Antibody design against a MarR family winged helix-turn-helix transcriptional regulator

Target sequence: MAPAGLSVSQFSILSLLQAYQSLKITSLAEMLSMERTTLVRALKPLQAAGWIVAGRADSGRAFDVTLSPSGDAKVAEAIPLWKSAQDAFEREVGQDRAVRIRDEILELNLGG

Starting antibody Fv, numbered sequentially along each chain: VH: QVKLVESGGGVVQPGRSLRLSCEASGFDIEDANMHWVRQAPGKGLEWVAVIDFLSDEKYYADSVKGRFTISRDNSKNTVFMQMDSLRAEDTAVYYCHRTDVLSDYEEGYWGQGTLVTVSS VL: DIQMTQSPSTLSASVGDRVTITCRASQSVEKDLAWYQQKAGKAPKLLIYKASSLQSGVPSRFSGSGSETDFTLTISSLQPDDVATYYCQQYQRTPLTFGQGTKVEIK

The two are predicted to dock like this:
């Protein structure tokens, strides 16, 4: 269903953690526009998979969320698969049409 | 309504053990960082231990490392602290305390405390 | 370990006075700093988190400021209900550490 076996939320979380190295829950929730309790529960499967850990207190910030080495590897695997899926979509519908579809979706999401 | 209730304190001789419990209601402890903080009579606050919400990683103050063990049982919504090799300087009120994995603190983030007295 | 030093240790002021308590960290804690109020015989109560964010239900006469190593708790107009001991705490790194406390009294 999703490239690399990741949902959009999971890919987004892991990608942000790769980009920023470590983040507090509140920062991650703000960046994702996600309610904090929803984010806490979304993090649990990623921890169970071994891809994220709590930050190391004696060598880093307490309670930050970080990628593990296997999480780093998972993001590295996922990026080209997500790009390939985007490229395939653009080939099928054309770049102009893909842009219009994206713009219409963004307009609906702005609401109000 | 968030509530934390500590129990298990008492009077013990040096070298003995006690197990503290902190029963939570109004939230799931598996979604929070849970701490123990102590206060010796007439003294300031001292952080003792934490178990984190994400990985169940455990961190301790140097003064208790190797003697105290924090744990949790999510099915009972309860945090524990096993205190071994107790010393007179461990005499304190012990508070269970929740901190901000979630940015909105609520009233009741601290328990009322349980007194541990270590004396011969 | 990050040492937290509060000043003053004891503070006496009149009702209505502006009260300032300072807290200095031995190394940067960015804004990962909380202020707690503890009344005699009670558990501590959170006032301020993230250096300057006021906890829900805390009167607006309380405010916090600062970052990195130097932090201030201000009570703009001291009230009788504010008689307590105040603690800062850094929560950037374990071991989490408190300042030694500031006892606020009314003359």
């Amino acid at each position: 269903m999703a490239p690399a076996g990741l949902s959009v939320s999971q890919f987004s979380i892991l990608s942000l953690l790769q980009a920023y190295q470590s983040l507090k829950i509140t920062s991650l929730a703000e960046m994702l526009s996600m309610e904090r309790t929803t984010l806490v529960r979304a993090l649990k499967p990623l921890q169970a998979a071994g891809w994220i850990v709590a930050g190391r207190a004696d060598s880093g910030r307490a309670f930050d969320v970080t990628l593990s080495p296997s999480g780093d590897a998972k993001v590295a695997e996922a990026i080209p698969l997500w790009k390939s899926a985007q490229d395939a979509f653009e080939r099928e519908v054309g770049q102009d049409r893909a842009v219009r579809i994206r713009d219409e979706i963004l307009e609906l999401n702005l609401g109000g | 309504q968030v509530k934390l209730v500590e129990s298990g304190g008492g009077v013990v001789q040096p070298g003995r053990s006690l197990r503290l419990s902190c029963e939570a209601s109004g939230f799931d402890i598996e979604d929070a960082n849970m701490h123990w903080v102590r206060q010796a009579p007439g003294k300031g606050l001292e952080w003792v231990a934490v178990i984190d919400f994400l990985s169940d990683e455990k961190y301790y103050a140097d003064s208790v490392k190797g003697r105290f063990t924090i744990s949790r049982d999510n099915s009972k919504n309860t945090v524990f602290m096993q205190m071994d090799s107790l010393r007179a300087e461990d005499t304190a009120v012990y508070y269970c305390h929740r901190t901000d994995v979630l940015s909105d603190y609520e009233e009741g983030y601290w328990g009322q405390g349980t007194l541990v007295t270590v004396s011969s | 370990d990050i040492q937290m030093t509060q000043s003053p240790s004891t503070l006496s002021a009149s009702v209505g006075d502006r009260v300032t308590i300072t807290c200095r960290a031995s190394q940067s804690v960015e804004k990962d700093l909380a202020w707690y109020q503890q009344k005699a015989g009670k558990a501590p109560k959170l006032l301020i988190y993230k250096a300057s964010s006021l906890q829900s239900g805390v009167p607006s006469r309380f405010s916090g400021s600062g970052s990195e190593t130097d932090f201030t708790l201000t009570i703009s107009s001291l009230q009788p209900d504010d008689v307590a001991t105040y603690y800062c705490q850094q929560y950037q790194r374990t071991p989490l550490t408190f300042g030694q406390g500031t006892k606020v009294e009314i003359k």

Every structure and outcome here comes from a computational model of the interface, not from measurement.

1. What happens with VH V101P/L102V and VL T94V? Result: Predicted binding is stronger, and this variant becomes the working design. VH V102 still lies against target R36 but exchanges T37 for the more hydrophobic I25. VH P101 gives up packing against target V40, and VL 94 remains peripheral. Proline may stiffen CDR-H3 usefully, though no change is tested alone.

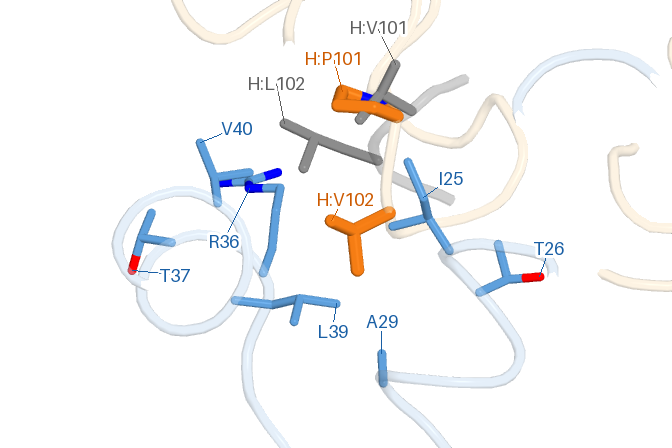
VH V101P/L102V beside target I25, T26, R36 and V40, with old side chains gray, new ones orange and target residues blue. Only one of the repeated predictions is pictured each time, with dashes for its possible hydrogen bonds; some don't hold up in repeat predictions, and the text doesn't count them.

2. How does VH F53Y/D104F with VL Y91N/Q92N compare? Result: It ranks about level with the working design, which is kept. VH Y53 retains target I25 and V40, reaches K44 and hydrogen bonds to the V40 backbone. VH F104 loses the aspartate's contact with target T26, while the VL changes alter little. Gains and losses may cancel.

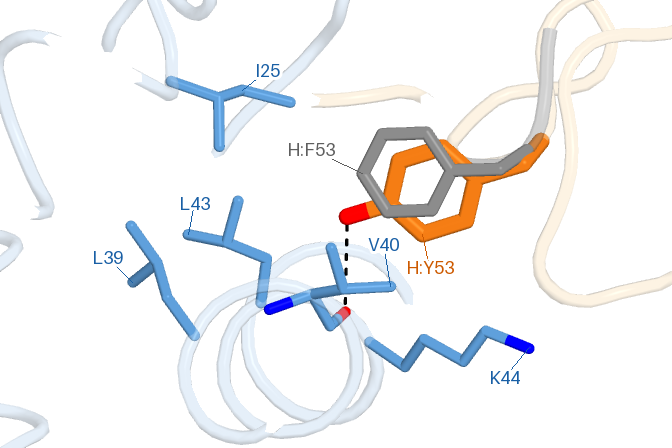
VH F53Y with target I25, V40 and K44.

3. What about VH E30S with VL Q92E/R93D? Result: The variant scores above the working design and replaces it. VL R93 had placed a positive charge near target R61. Now VL E92 forms salt bridges with target K24 and R61, and VL D93 with target R56, plausibly a better match for this basic patch. VH S30 also adds a hydrogen bond to target K44.

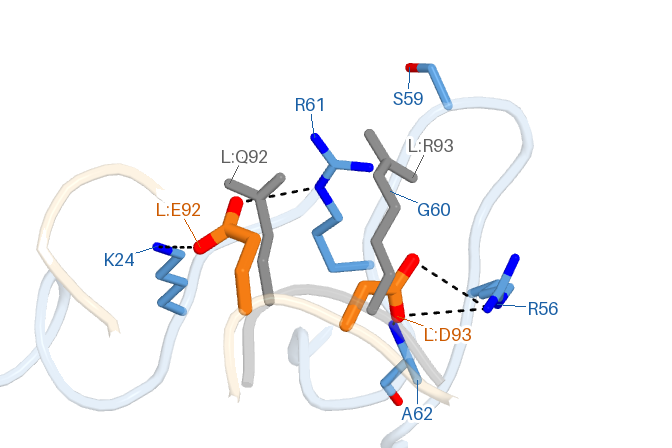
VL Q92E/R93D with target K24, R56, R61 and A62.

4. Where does VH F53V/V102I with VL D32N land? Result: It ranks far lower and is dropped. The smaller VH V53 keeps target V40 but loses I25. VH I102 only grazes target T26, where valine bonded to the backbone and nestled against I25 and R36. Neutral VL N32 cannot keep the salt bridge to target K24. Any of these losses could matter.

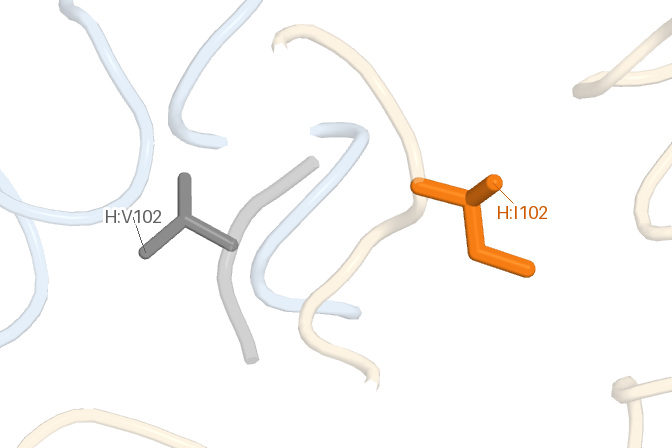
VH V102I, with the old binder laid onto the new pose.

5. What follows from VH S30D/E57Y/V102S? Result: These changes are predicted to impair binding and are not kept. VH D30 gains a salt bridge to target K44, and VH Y57 covers target G55, R56 and F63. However, VH L54 loses target L43, VH S55 loses its bond to target A54, and polar VH S102 sits against hydrophobic target I25. Those costs may outweigh the new contacts.

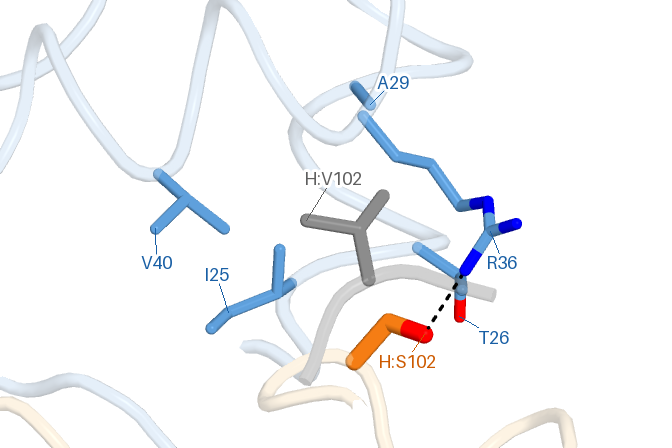
VH V102S near target I25, T26 and R36.

6. Suppose CDR-L3 takes VL E92F/D93N/V94S? Result: Predicted affinity is lower, so the working design stands. Removing both acids removes their salt bridges to target K24, R56 and R61, although VL F92 rests against target R61. VL S94 also lacks valine's packing against target A62 and F63. The effects of charge and packing cannot be separated here.

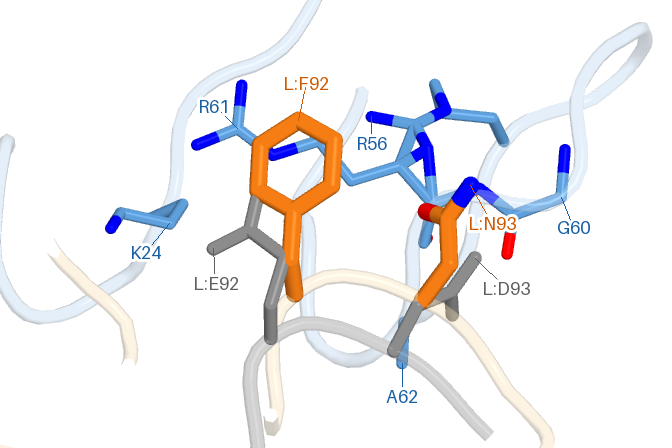
VL E92F/D93N with target K24, R56, R61 and A62.

7. How does VH L54W/S55D with VL L96N fare? Result: It scores far below the working design and is discarded. Previously, VH L54 fitted against target L43, Q47 and A54, VH S55 bonded to the target A54 backbone, and VL L96 met target F63. The variant has no reliable modelled placement, so crowding by tryptophan or lost hydrophobic contact is only conjecture.

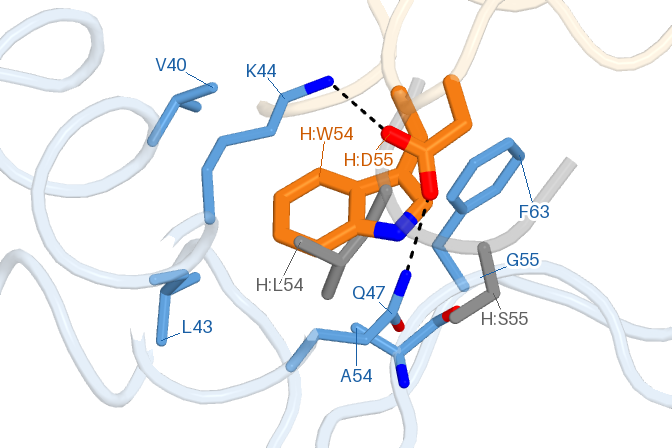
VH L54W/S55D with target L43, Q47 and A54.

8. And VH Y59E/P101R/D104G? Result: Predicted binding is much weaker, and nothing carries forward. VH Y59 had hydrogen bonded to the target A62 backbone and VH D104 to target T26, while VH P101 brushed target I25 and V40. A long, charged arginine might suit that hydrophobic spot poorly, but the new complex is too uncertain to show a cause.

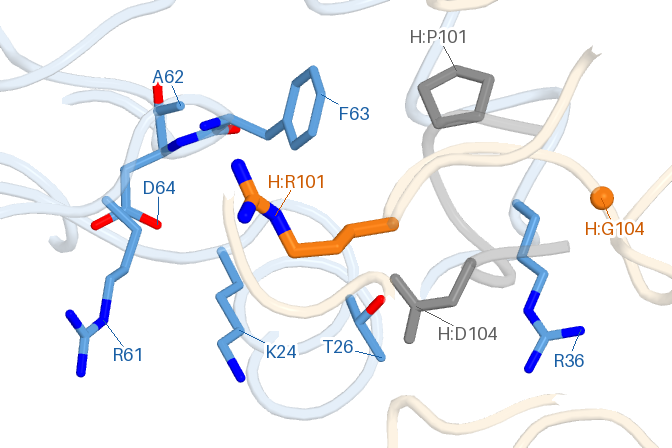
VH P101R/D104G laid onto the earlier design's pose, with target K24, T26, R36 and F63.

9. What does VH E57N with VL D93N do? Result: The pair is predicted to improve binding and enters the working design. VH N57 hydrogen bonds to the backbone of target A54, which glutamate scarcely reached. VL N93 gives up the salt bridge to target R56 and settles against G60, where VL V94 gains a backbone hydrogen bond. That salt bridge appears dispensable in this combination.

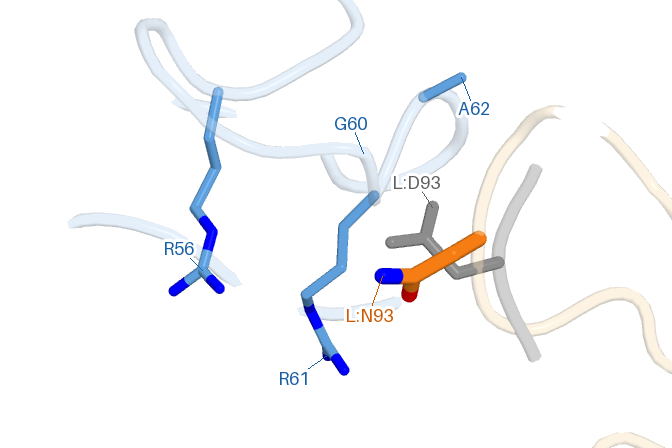
VL D93N among target R56, G60, R61 and A62.

10. What comes of VH S30W/N33L/Y105E with VL V94Y? Result: Predicted affinity is far lower, and the variant is set aside. The replaced VH residues had contacted target K44, F63 and R36, respectively, and VL V94 lay against target G60 and A62. The new aromatic rings may be too bulky, but without a dependable predicted arrangement the contacts cannot say.

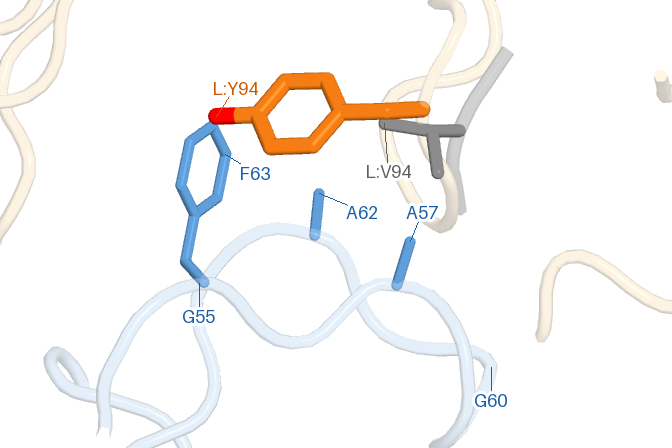
VL V94Y with target G60, A62 and F63.

11. How does CDR-H2 respond to VH N57L/Y59I? Result: The variant ranks lower and is not retained. VH L57 touches target A54, but its side chain cannot make asparagine's hydrogen bond. VH I59 loses tyrosine's contact with target A62, and VL L96 loses target F63. Hydrophobicity alone seems an inadequate substitute for the amide and the ring.

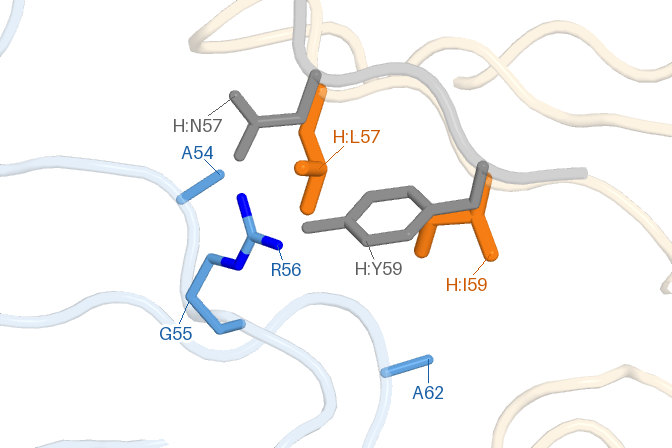
VH N57L/Y59I with target A54, G55, R56 and A62.

12. What is the effect of VH G108T with VL N93Y? Result: Predicted binding is weaker, leaving the working design unchanged. VL Y93 reaches target R61 as well as G60, and VH 108 makes no lasting contact before or after. The cost may be indirect, since VH Y59 loses target A62 and VH E106 loses its salt bridge to target R36.

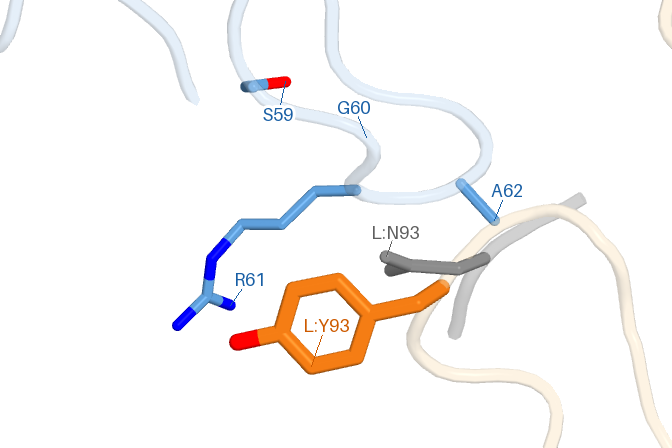
VL N93Y beside target S59, G60, R61 and A62.

13. Where does VH S30K with VL E92D/N93Y/V94L rank? Result: It scores below the working design and is dropped. VL D92 preserves the salt bridges to target K24 and R61, and VL Y93 again meets target G60 and R61. But VH K30 brings a positive charge near target K44, and VL L94 loses the backbone bond to target G60. Both are plausible penalties.

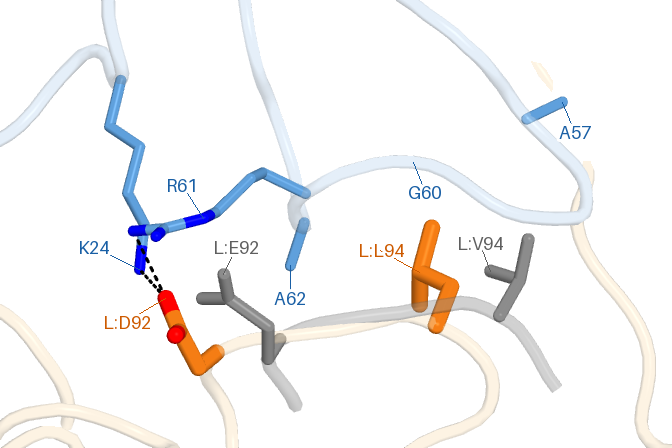
VL E92D/V94L with target K24, G60, R61 and A62.

14. What happens with VH A32Y/N33Y/D104G/G108T? Result: Predicted affinity is higher, and this becomes the working design. VH Y32 hydrogen bonds to target R36, where alanine had no stable contact, and VH Y33 offers target F63 an aromatic partner. Elsewhere, VL K50 gains a salt bridge to target E30. VH G104 and T108 make little or no contact, so the tyrosines are likelier contributors, though neither is isolated.

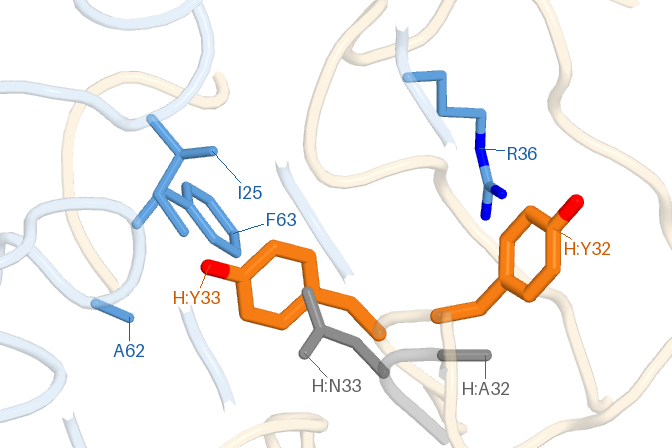
VH A32Y/N33Y with target I25, R36, A62 and F63.

15. How about VH F53T/L54V/G104Y? Result: The changes are predicted to impair binding severely and are rejected. VH T53 keeps target V40 but loses I25, the shorter VH V54 no longer reaches target K44, and VH Y104 finds no consistent partner. As in variant 4, shrinking VH 53 may leave a hydrophobic surface poorly covered.

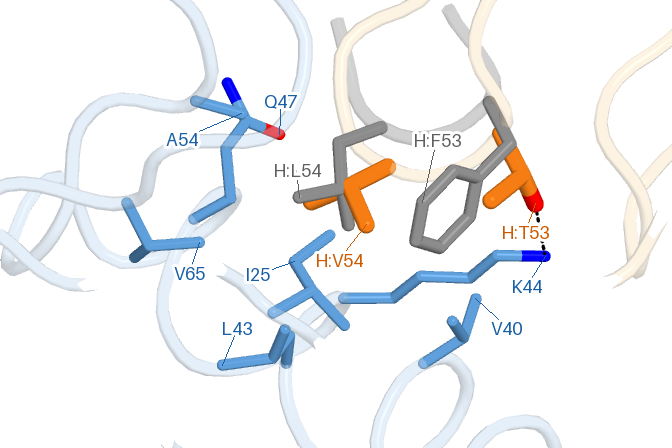
VH F53T/L54V with target I25, V40, L43, K44 and Q47.

The best design is variant 14, which ranks far higher than the start. It carries VH E30S/A32Y/N33Y/E57N/V101P/L102V/D104G/G108T and VL Q92E/R93N/T94V.

Its sequence: VH: QVKLVESGGGVVQPGRSLRLSCEASGFDISDYYMHWVRQAPGKGLEWVAVIDFLSDNKYYADSVKGRFTISRDNSKNTVFMQMDSLRAEDTAVYYCHRTDPVSGYEETYWGQGTLVTVSS VL: DIQMTQSPSTLSASVGDRVTITCRASQSVEKDLAWYQQKAGKAPKLLIYKASSLQSGVPSRFSGSGSETDFTLTISSLQPDDVATYYCQQYENVPLTFGQGTKVEIK

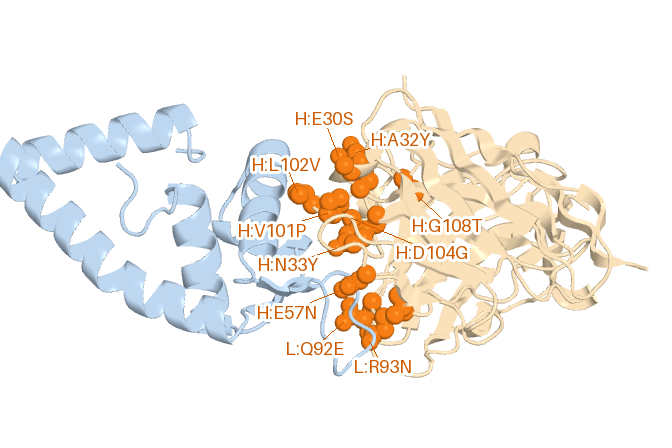
The whole final complex, with the target pale blue, the binder pale orange and side chains that differ from the start as orange spheres.

What does this target want from a binder? Because changes came in groups, each preference is an inference. The predictions favor hydrophobic cover of its helices: an aromatic ring at VH 53 over target I25 and V40, leucine at VH 54 against target L43 and Q47, and compact VH P101 and V102 beside target I25, R36 and L39. Target F63 is met by VH Y33 and VL L96.

Around that core, they favor acids facing basic residues: VL E30, D32 and E92 at target K24, VL E92 also at target R61, VH D31 at target K44, and VH D100 at target R36. VH Y32 and N57 add hydrogen bonds to target R36 and A54, respectively, while modestly sized VL N93 and V94 fit against target G60.

The predictions argue against shrinking VH 53, removing the acids at VL 32 and 92, and placing positive charge beside target K44 or R61. Extra bulk at VH 30, 54 or 101, or beyond valine at VL 94, also appears only in lower-ranked variants. New contacts are best added where existing packing and backbone hydrogen bonds survive.